# Designing a minibinder against a flavodoxin-like protein

The target is a bacterial protein containing a flavodoxin-like domain.

Target sequence: MNKVNIVYYTFTGNTLRMVKAFEKGLQEAGVPFKSYSVVELKNDDEAFDCEILALASPANQTEAIEKEYFQPFMKRNAERFKDKKIYLFGTFGWGTGLYMSHWIKEVEELGAKIVELPMACKGSPNSETKEKLQEIAKKIATM

The starting design is a minibinder of 81 residues: NEEDKLLDKADAVALLLAAQELLGDGPSKEQRKAFEAFYEEVRKAVKAKTITRKEFEKKKAELAKEIARIREREREREREQ

The site combines hydrophobic target residues, including Phe92, Ile104, Ile114 and Leu117, with charged ones such as Glu116, Glu128, Lys132 and Lys139. Helix 1 of the binder lies mainly against the first group and helix 2 against the second. Below, residues numbered 92 or higher belong to the target, and all lower numbers to the binder.

Every structure and binding outcome here is computed, not measured. Each variant is compared with the parent sequence, meaning the best design up to that point.

## Helix 1 and the surface from Ser101 to Pro118

Ala14Lys makes predicted binding much weaker. In the parent sequence, the binder's alanine only grazes the target's Ser101, and with lysine the complex can no longer be modelled reliably. One possibility is that a positive charge is poorly accommodated here, but there are no dependable contacts to test that idea against.

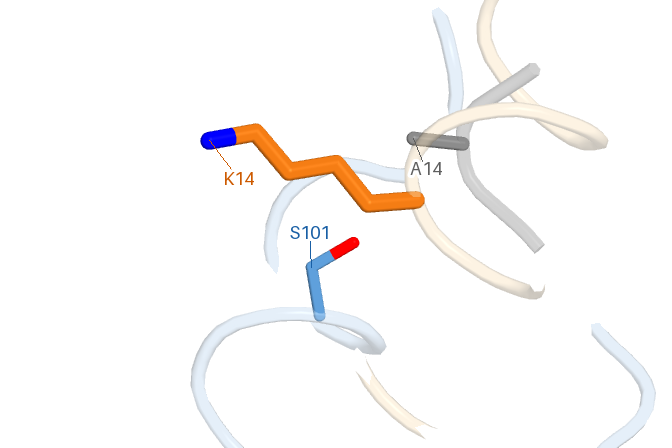
Ala14Lys beside the target's Ser101, with the old side chain in gray, the new one in orange and target residues in blue. Throughout, dashed lines are the polar contacts of just the one model drawn; some don't hold up in repeat predictions, and the text doesn't count them.

With Lys9Tyr, predicted binding is much stronger. Lysine rests against the target's Ile114 and Leu117; tyrosine keeps both and adds Ile104, Glu116 and Pro118. A broad ring probably covers this largely hydrophobic patch better than a thin, flexible chain. Helix 2 also gains packing, including Tyr39 against Leu117, although Glu40 loses its salt bridge to Lys139. This variant becomes the parent sequence.

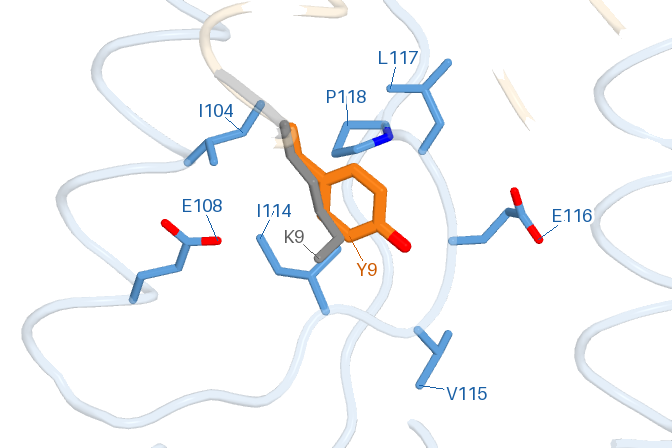
Lys9Tyr with the target's Ile104, Ile114, Glu116, Leu117 and Pro118.

Ala12Ile leaves predicted binding about the same. Alanine scarcely reaches the target's Leu117, whereas isoleucine packs against it. The pairing is chemically sensible, but an added hydrophobic contact need not bring a net gain. The parent sequence keeps Ala12.

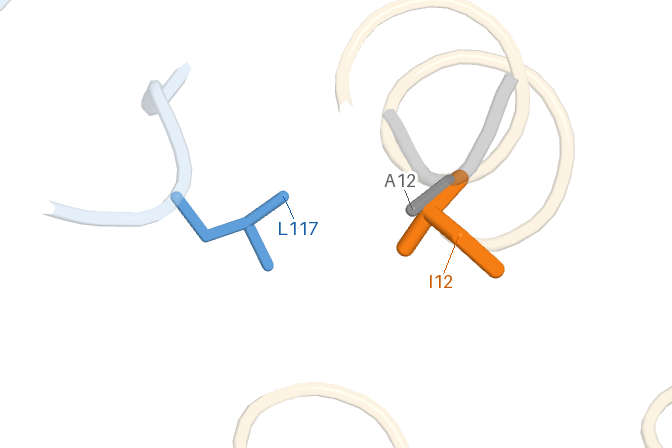
Ala12Ile next to the target's Leu117.

Predicted binding is also essentially unchanged by Ala14Tyr. The ring lies against the target's Leu98, replacing alanine's faint contact with Ser101, and the Glu40 salt bridge to Lys139 returns. Since so large a residue fits, bulk alone is unlikely to explain the lysine result at this position. Ala14 stays.

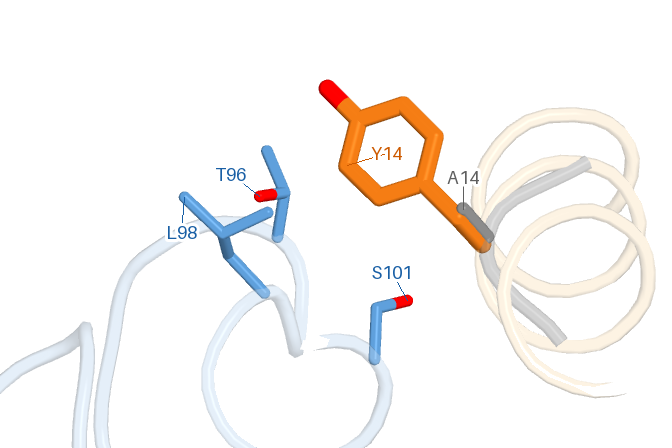
Ala14Tyr among the target's Thr96, Leu98 and Ser101.

## Helix 2 at Glu116

Arg43His gives far weaker predicted binding. The binder's arginine forms a salt bridge with the target's Glu116 and packs against Glu116, Leu117 and Lys139, despite sharing that lysine's charge. The histidine variant has no trustworthy docked arrangement. Shorter and mostly uncharged, histidine probably supplies neither the reach nor the charge pairing of arginine.

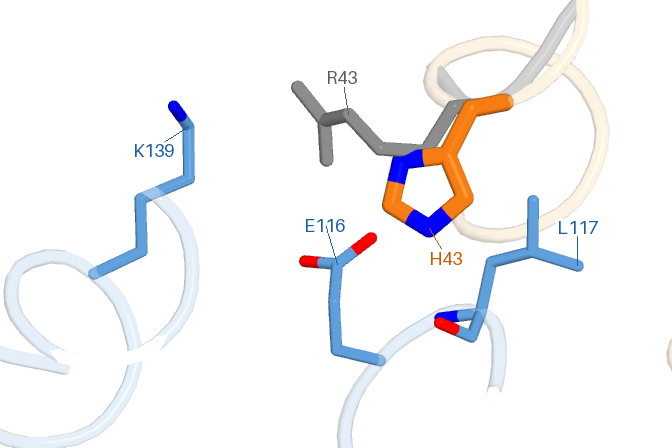
Arg43His, overlaid on the parent sequence's pose, with the target's Glu116, Leu117 and Lys139.

## Helix 1 around Ile104 and Leu117

Tyr9His has little effect on predicted binding. Histidine keeps the packing against the target's Ile104, Ile114, Leu117 and Pro118, gives up Glu116, and forms a hydrogen bond to Glu108. That bond may offset what the smaller ring loses, suggesting that the patch has a usable polar rim. The parent sequence retains tyrosine.

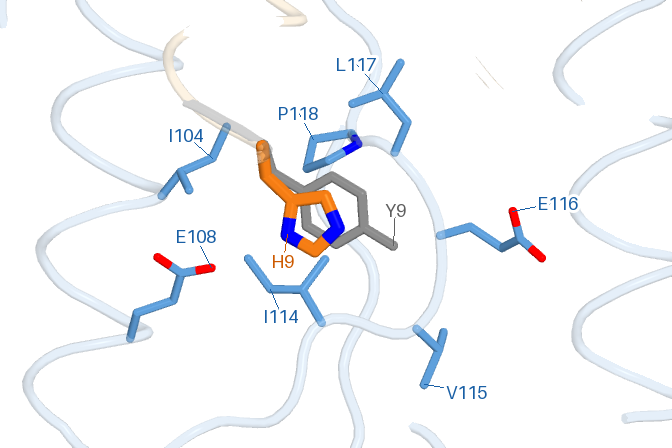
Tyr9His with the target's Ile104, Glu108, Ile114, Leu117 and Pro118.

Under Ala10Pro, predicted binding falls sharply. Alanine packs against the target's Ser101, Ile104 and Lys105 and makes a backbone hydrogen bond to Ser101. Proline preserves all of this, so the contacts do not explain the loss. It may strain helix 1, since proline lacks the amide hydrogen that helical hydrogen bonding uses.

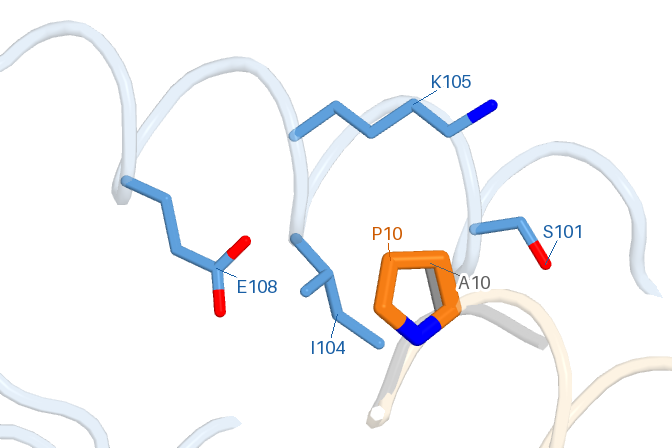
Ala10Pro facing the target's Ser101, Ile104 and Lys105.

Ala10Ile likewise makes predicted binding much weaker, and this time no dependable complex emerges. Alanine's backbone is close enough to bond with the target's Ser101, which implies little room for a side chain. A branched residue plausibly holds the binder's helix away from the target.

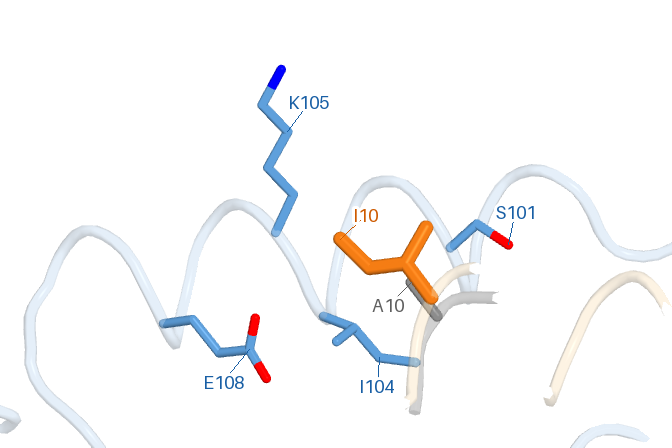
Ala10Ile beside the target's Ser101, Ile104 and Lys105.

For Ala12Leu, predicted binding is far weaker. Alanine's light touch on the target's Leu117 gives way to a model with no settled placement of the binder. Isoleucine, which is the same size, is tolerated here, so the different branching may matter, but the contacts leave the cause open.

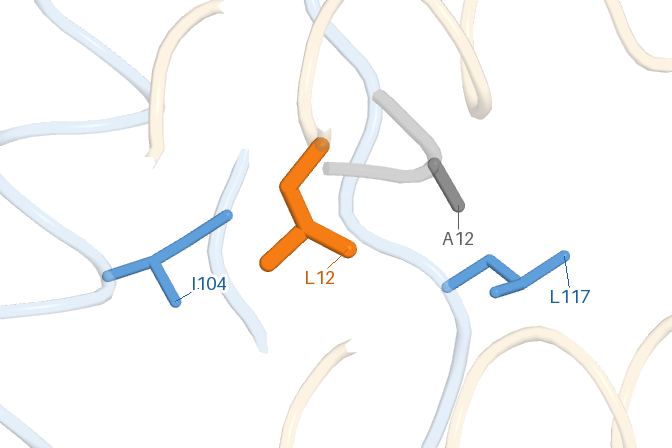
Ala12Leu near the target's Ile104 and Leu117.

## Helix 2 near Glu128, and the margin at Thr96

Glu36Tyr strengthens predicted binding. The binder's glutamate packs against the target's Glu128 and forms a salt bridge with Lys132. Tyrosine keeps the packing and makes a hydrogen bond to Asn126, while the binder's Glu40 takes over the pairing with Lys132 and Tyr39 gains contact with Met119. The benefit may come from removing a negative charge beside Glu128 while Lys132 still has a partner. This variant is the new parent sequence.

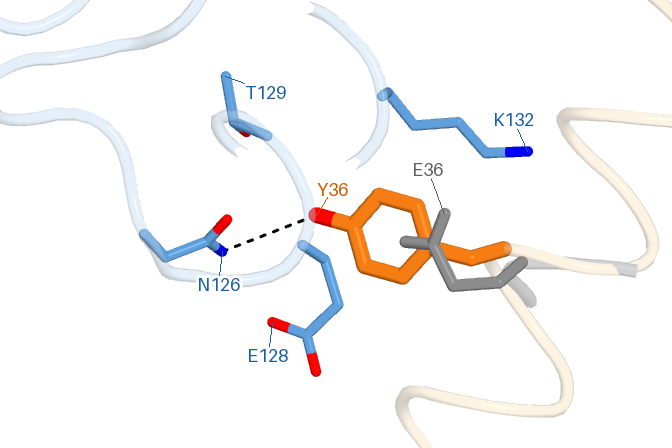
Glu36Tyr with the target's Asn126, Glu128, Thr129 and Lys132.

Glu21Arg makes no appreciable difference to predicted binding. The glutamate has no consistent contact with the target, and arginine merely brushes Thr96. This helix 1 position seems too peripheral for a charge reversal to matter, and Glu21 remains.

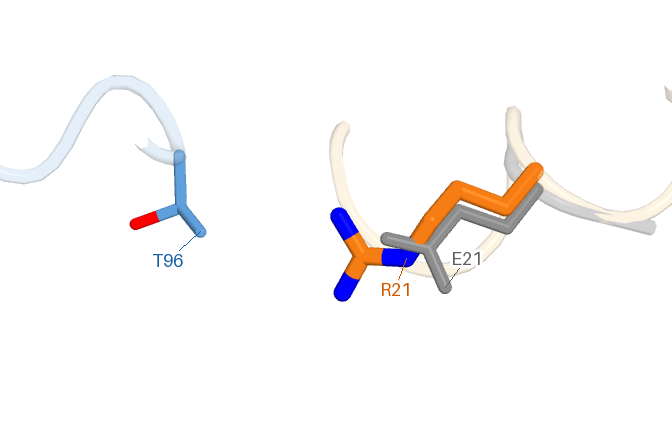
Glu21Arg near the target's Thr96.

## Positions 9 and 10 of helix 1

Predicted binding becomes much weaker with Ala10Glu. Glutamate still touches the target's Ser101, but loses alanine's backbone hydrogen bond and its packing against Ile104 and Lys105. The whole binder shifts, separating Tyr9 from Ile104 and breaking the Tyr36 bond to Asn126. Crowding at this one position appears to disturb both helices.

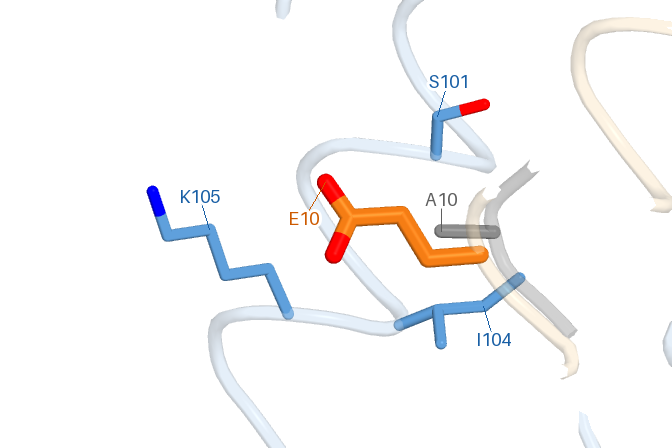
Ala10Glu with the target's Ser101, Ile104 and Lys105.

Ala10Lys also weakens predicted binding, though less severely. Lysine keeps the backbone bond to the target's Ser101 and the packing against Ser101 and Ile104, but loses Lys105. Its flexible chain may bend out of the tight space, at the cost of bringing a positive charge toward the target's lysine. The parent sequence keeps alanine.

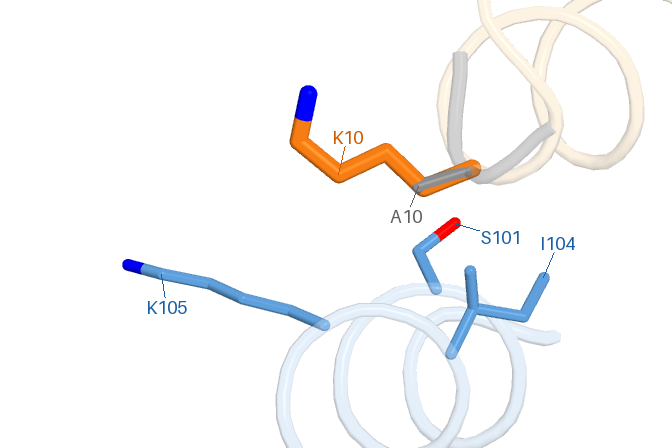
Ala10Lys with the target's Ser101, Ile104 and Lys105.

With Tyr9Phe, predicted binding is weaker. Phenylalanine packs against the same target residues as tyrosine, so the local contacts offer no explanation, although the distant bond between Tyr36 and Asn126 disappears. Together with the histidine variant, this suggests that a polar group on the ring helps, perhaps by suiting the rim near Glu108. Tyr9 stays.

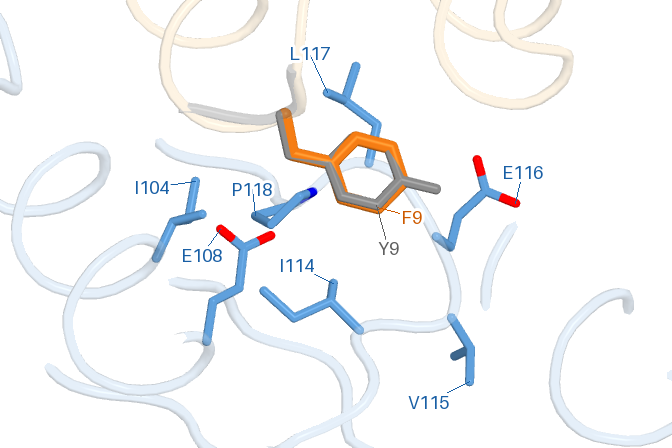
Tyr9Phe with the target's Ile104, Glu108, Ile114, Leu117 and Pro118.

## Along the face of helix 2

Arg32Trp yields stronger predicted binding. Arginine packs against the target's Glu128 and forms a salt bridge with it; tryptophan gives up the bridge and lies across both Asn126 and Glu128. The binder's Tyr36 switches its hydrogen bond from Asn126 to Thr129 and gains packing against Thr129 and Lys132. The two rings together seem to offer more than the charge pair, which competing water would weaken. This variant becomes the parent sequence.

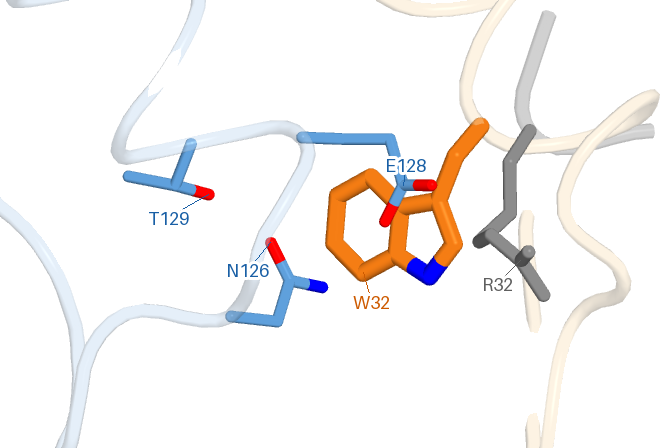
Arg32Trp with the target's Asn126, Glu128 and Thr129.

Lys47Asn holds predicted binding roughly level. Lysine's salt bridge to the target's Glu116 is replaced by packing and a hydrogen bond with that residue, plus a hydrogen bond to the backbone of Leu117. Elsewhere, the binder's Arg43 gains contact with Ile136 and Val13 loses Leu117. These changes apparently balance, and Lys47 is kept.

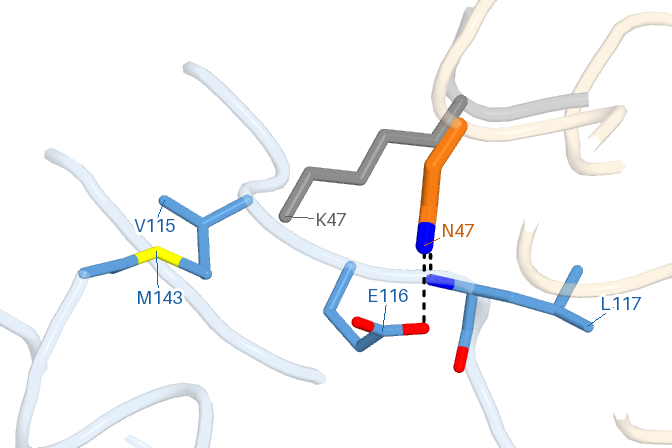
Lys47Asn near the target's Val115, Glu116, Leu117 and Met143.

Glu40Lys leaves predicted binding far weaker. In the parent sequence, this glutamate forms salt bridges with the target's Lys132 and Lys139, while sitting close to the like-charged Glu135. With lysine, the binder finds no reliable position on the target. The reversal probably turns both attractions into repulsions, which any pairing with Glu135 cannot repay.

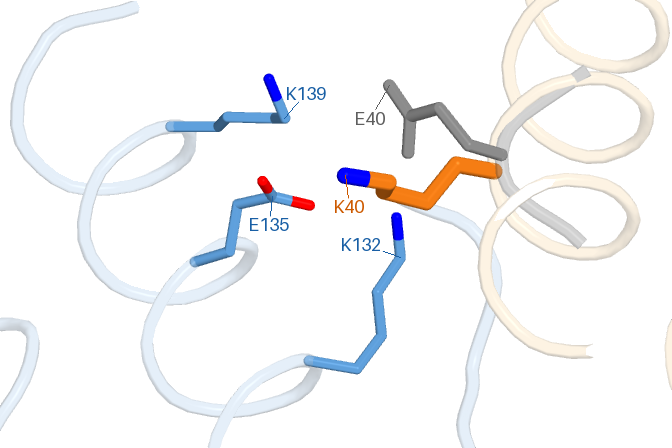
Glu40Lys, overlaid on the parent sequence's pose, with the target's Lys132, Glu135 and Lys139.

## The whole interface

The best design carries Lys9Tyr + Arg32Trp + Glu36Tyr. Its predicted binding is much stronger than that of the starting design, and its interface is modelled with confidence.

Final sequence: NEEDKLLDYADAVALLLAAQELLGDGPSKEQWKAFYAFYEEVRKAVKAKTITRKEFEKKKAELAKEIARIREREREREREQ

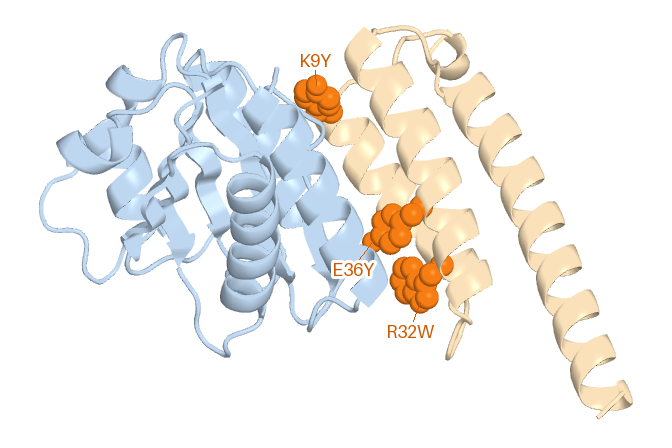
The final complex, with the target in pale blue, the binder in pale orange and the side chains that differ from the start as orange spheres.

On helix 1 of the binder, the predictions favor a ring with a polar group at position 9, covering the target's Ile104, Ile114, Leu117 and Pro118. Tyrosine and histidine serve about equally. Position 10 favors alanine, which lets the backbone approach Ser101. Val13 and Leu17 extend the hydrophobic contact toward Met100, Phe92 and Ala120, though neither is varied here.

On helix 2, the predictions favor tryptophan at 32 and tyrosine at 36, against the target's stretch from Asn126 to Lys132. The unvaried Tyr39 packs against Leu117, Met119 and Lys132. Charge appears most useful at two positions: glutamate at 40, between the target's Lys132 and Lys139, and arginine at 43, reaching Glu116. Position 47 can meet Glu116 with either lysine or asparagine.

The predictions argue against proline or larger side chains at binder position 10, phenylalanine in place of Tyr9, leucine at 12, lysine at 14 or 40, and histidine at 43. Extra contacts from positions 12, 14 and 21 bring no predicted gain. This target appears to favor aromatic coverage at 9, 32 and 36, with the close fit at 10 and the charge pairs at 40 and 43 left intact.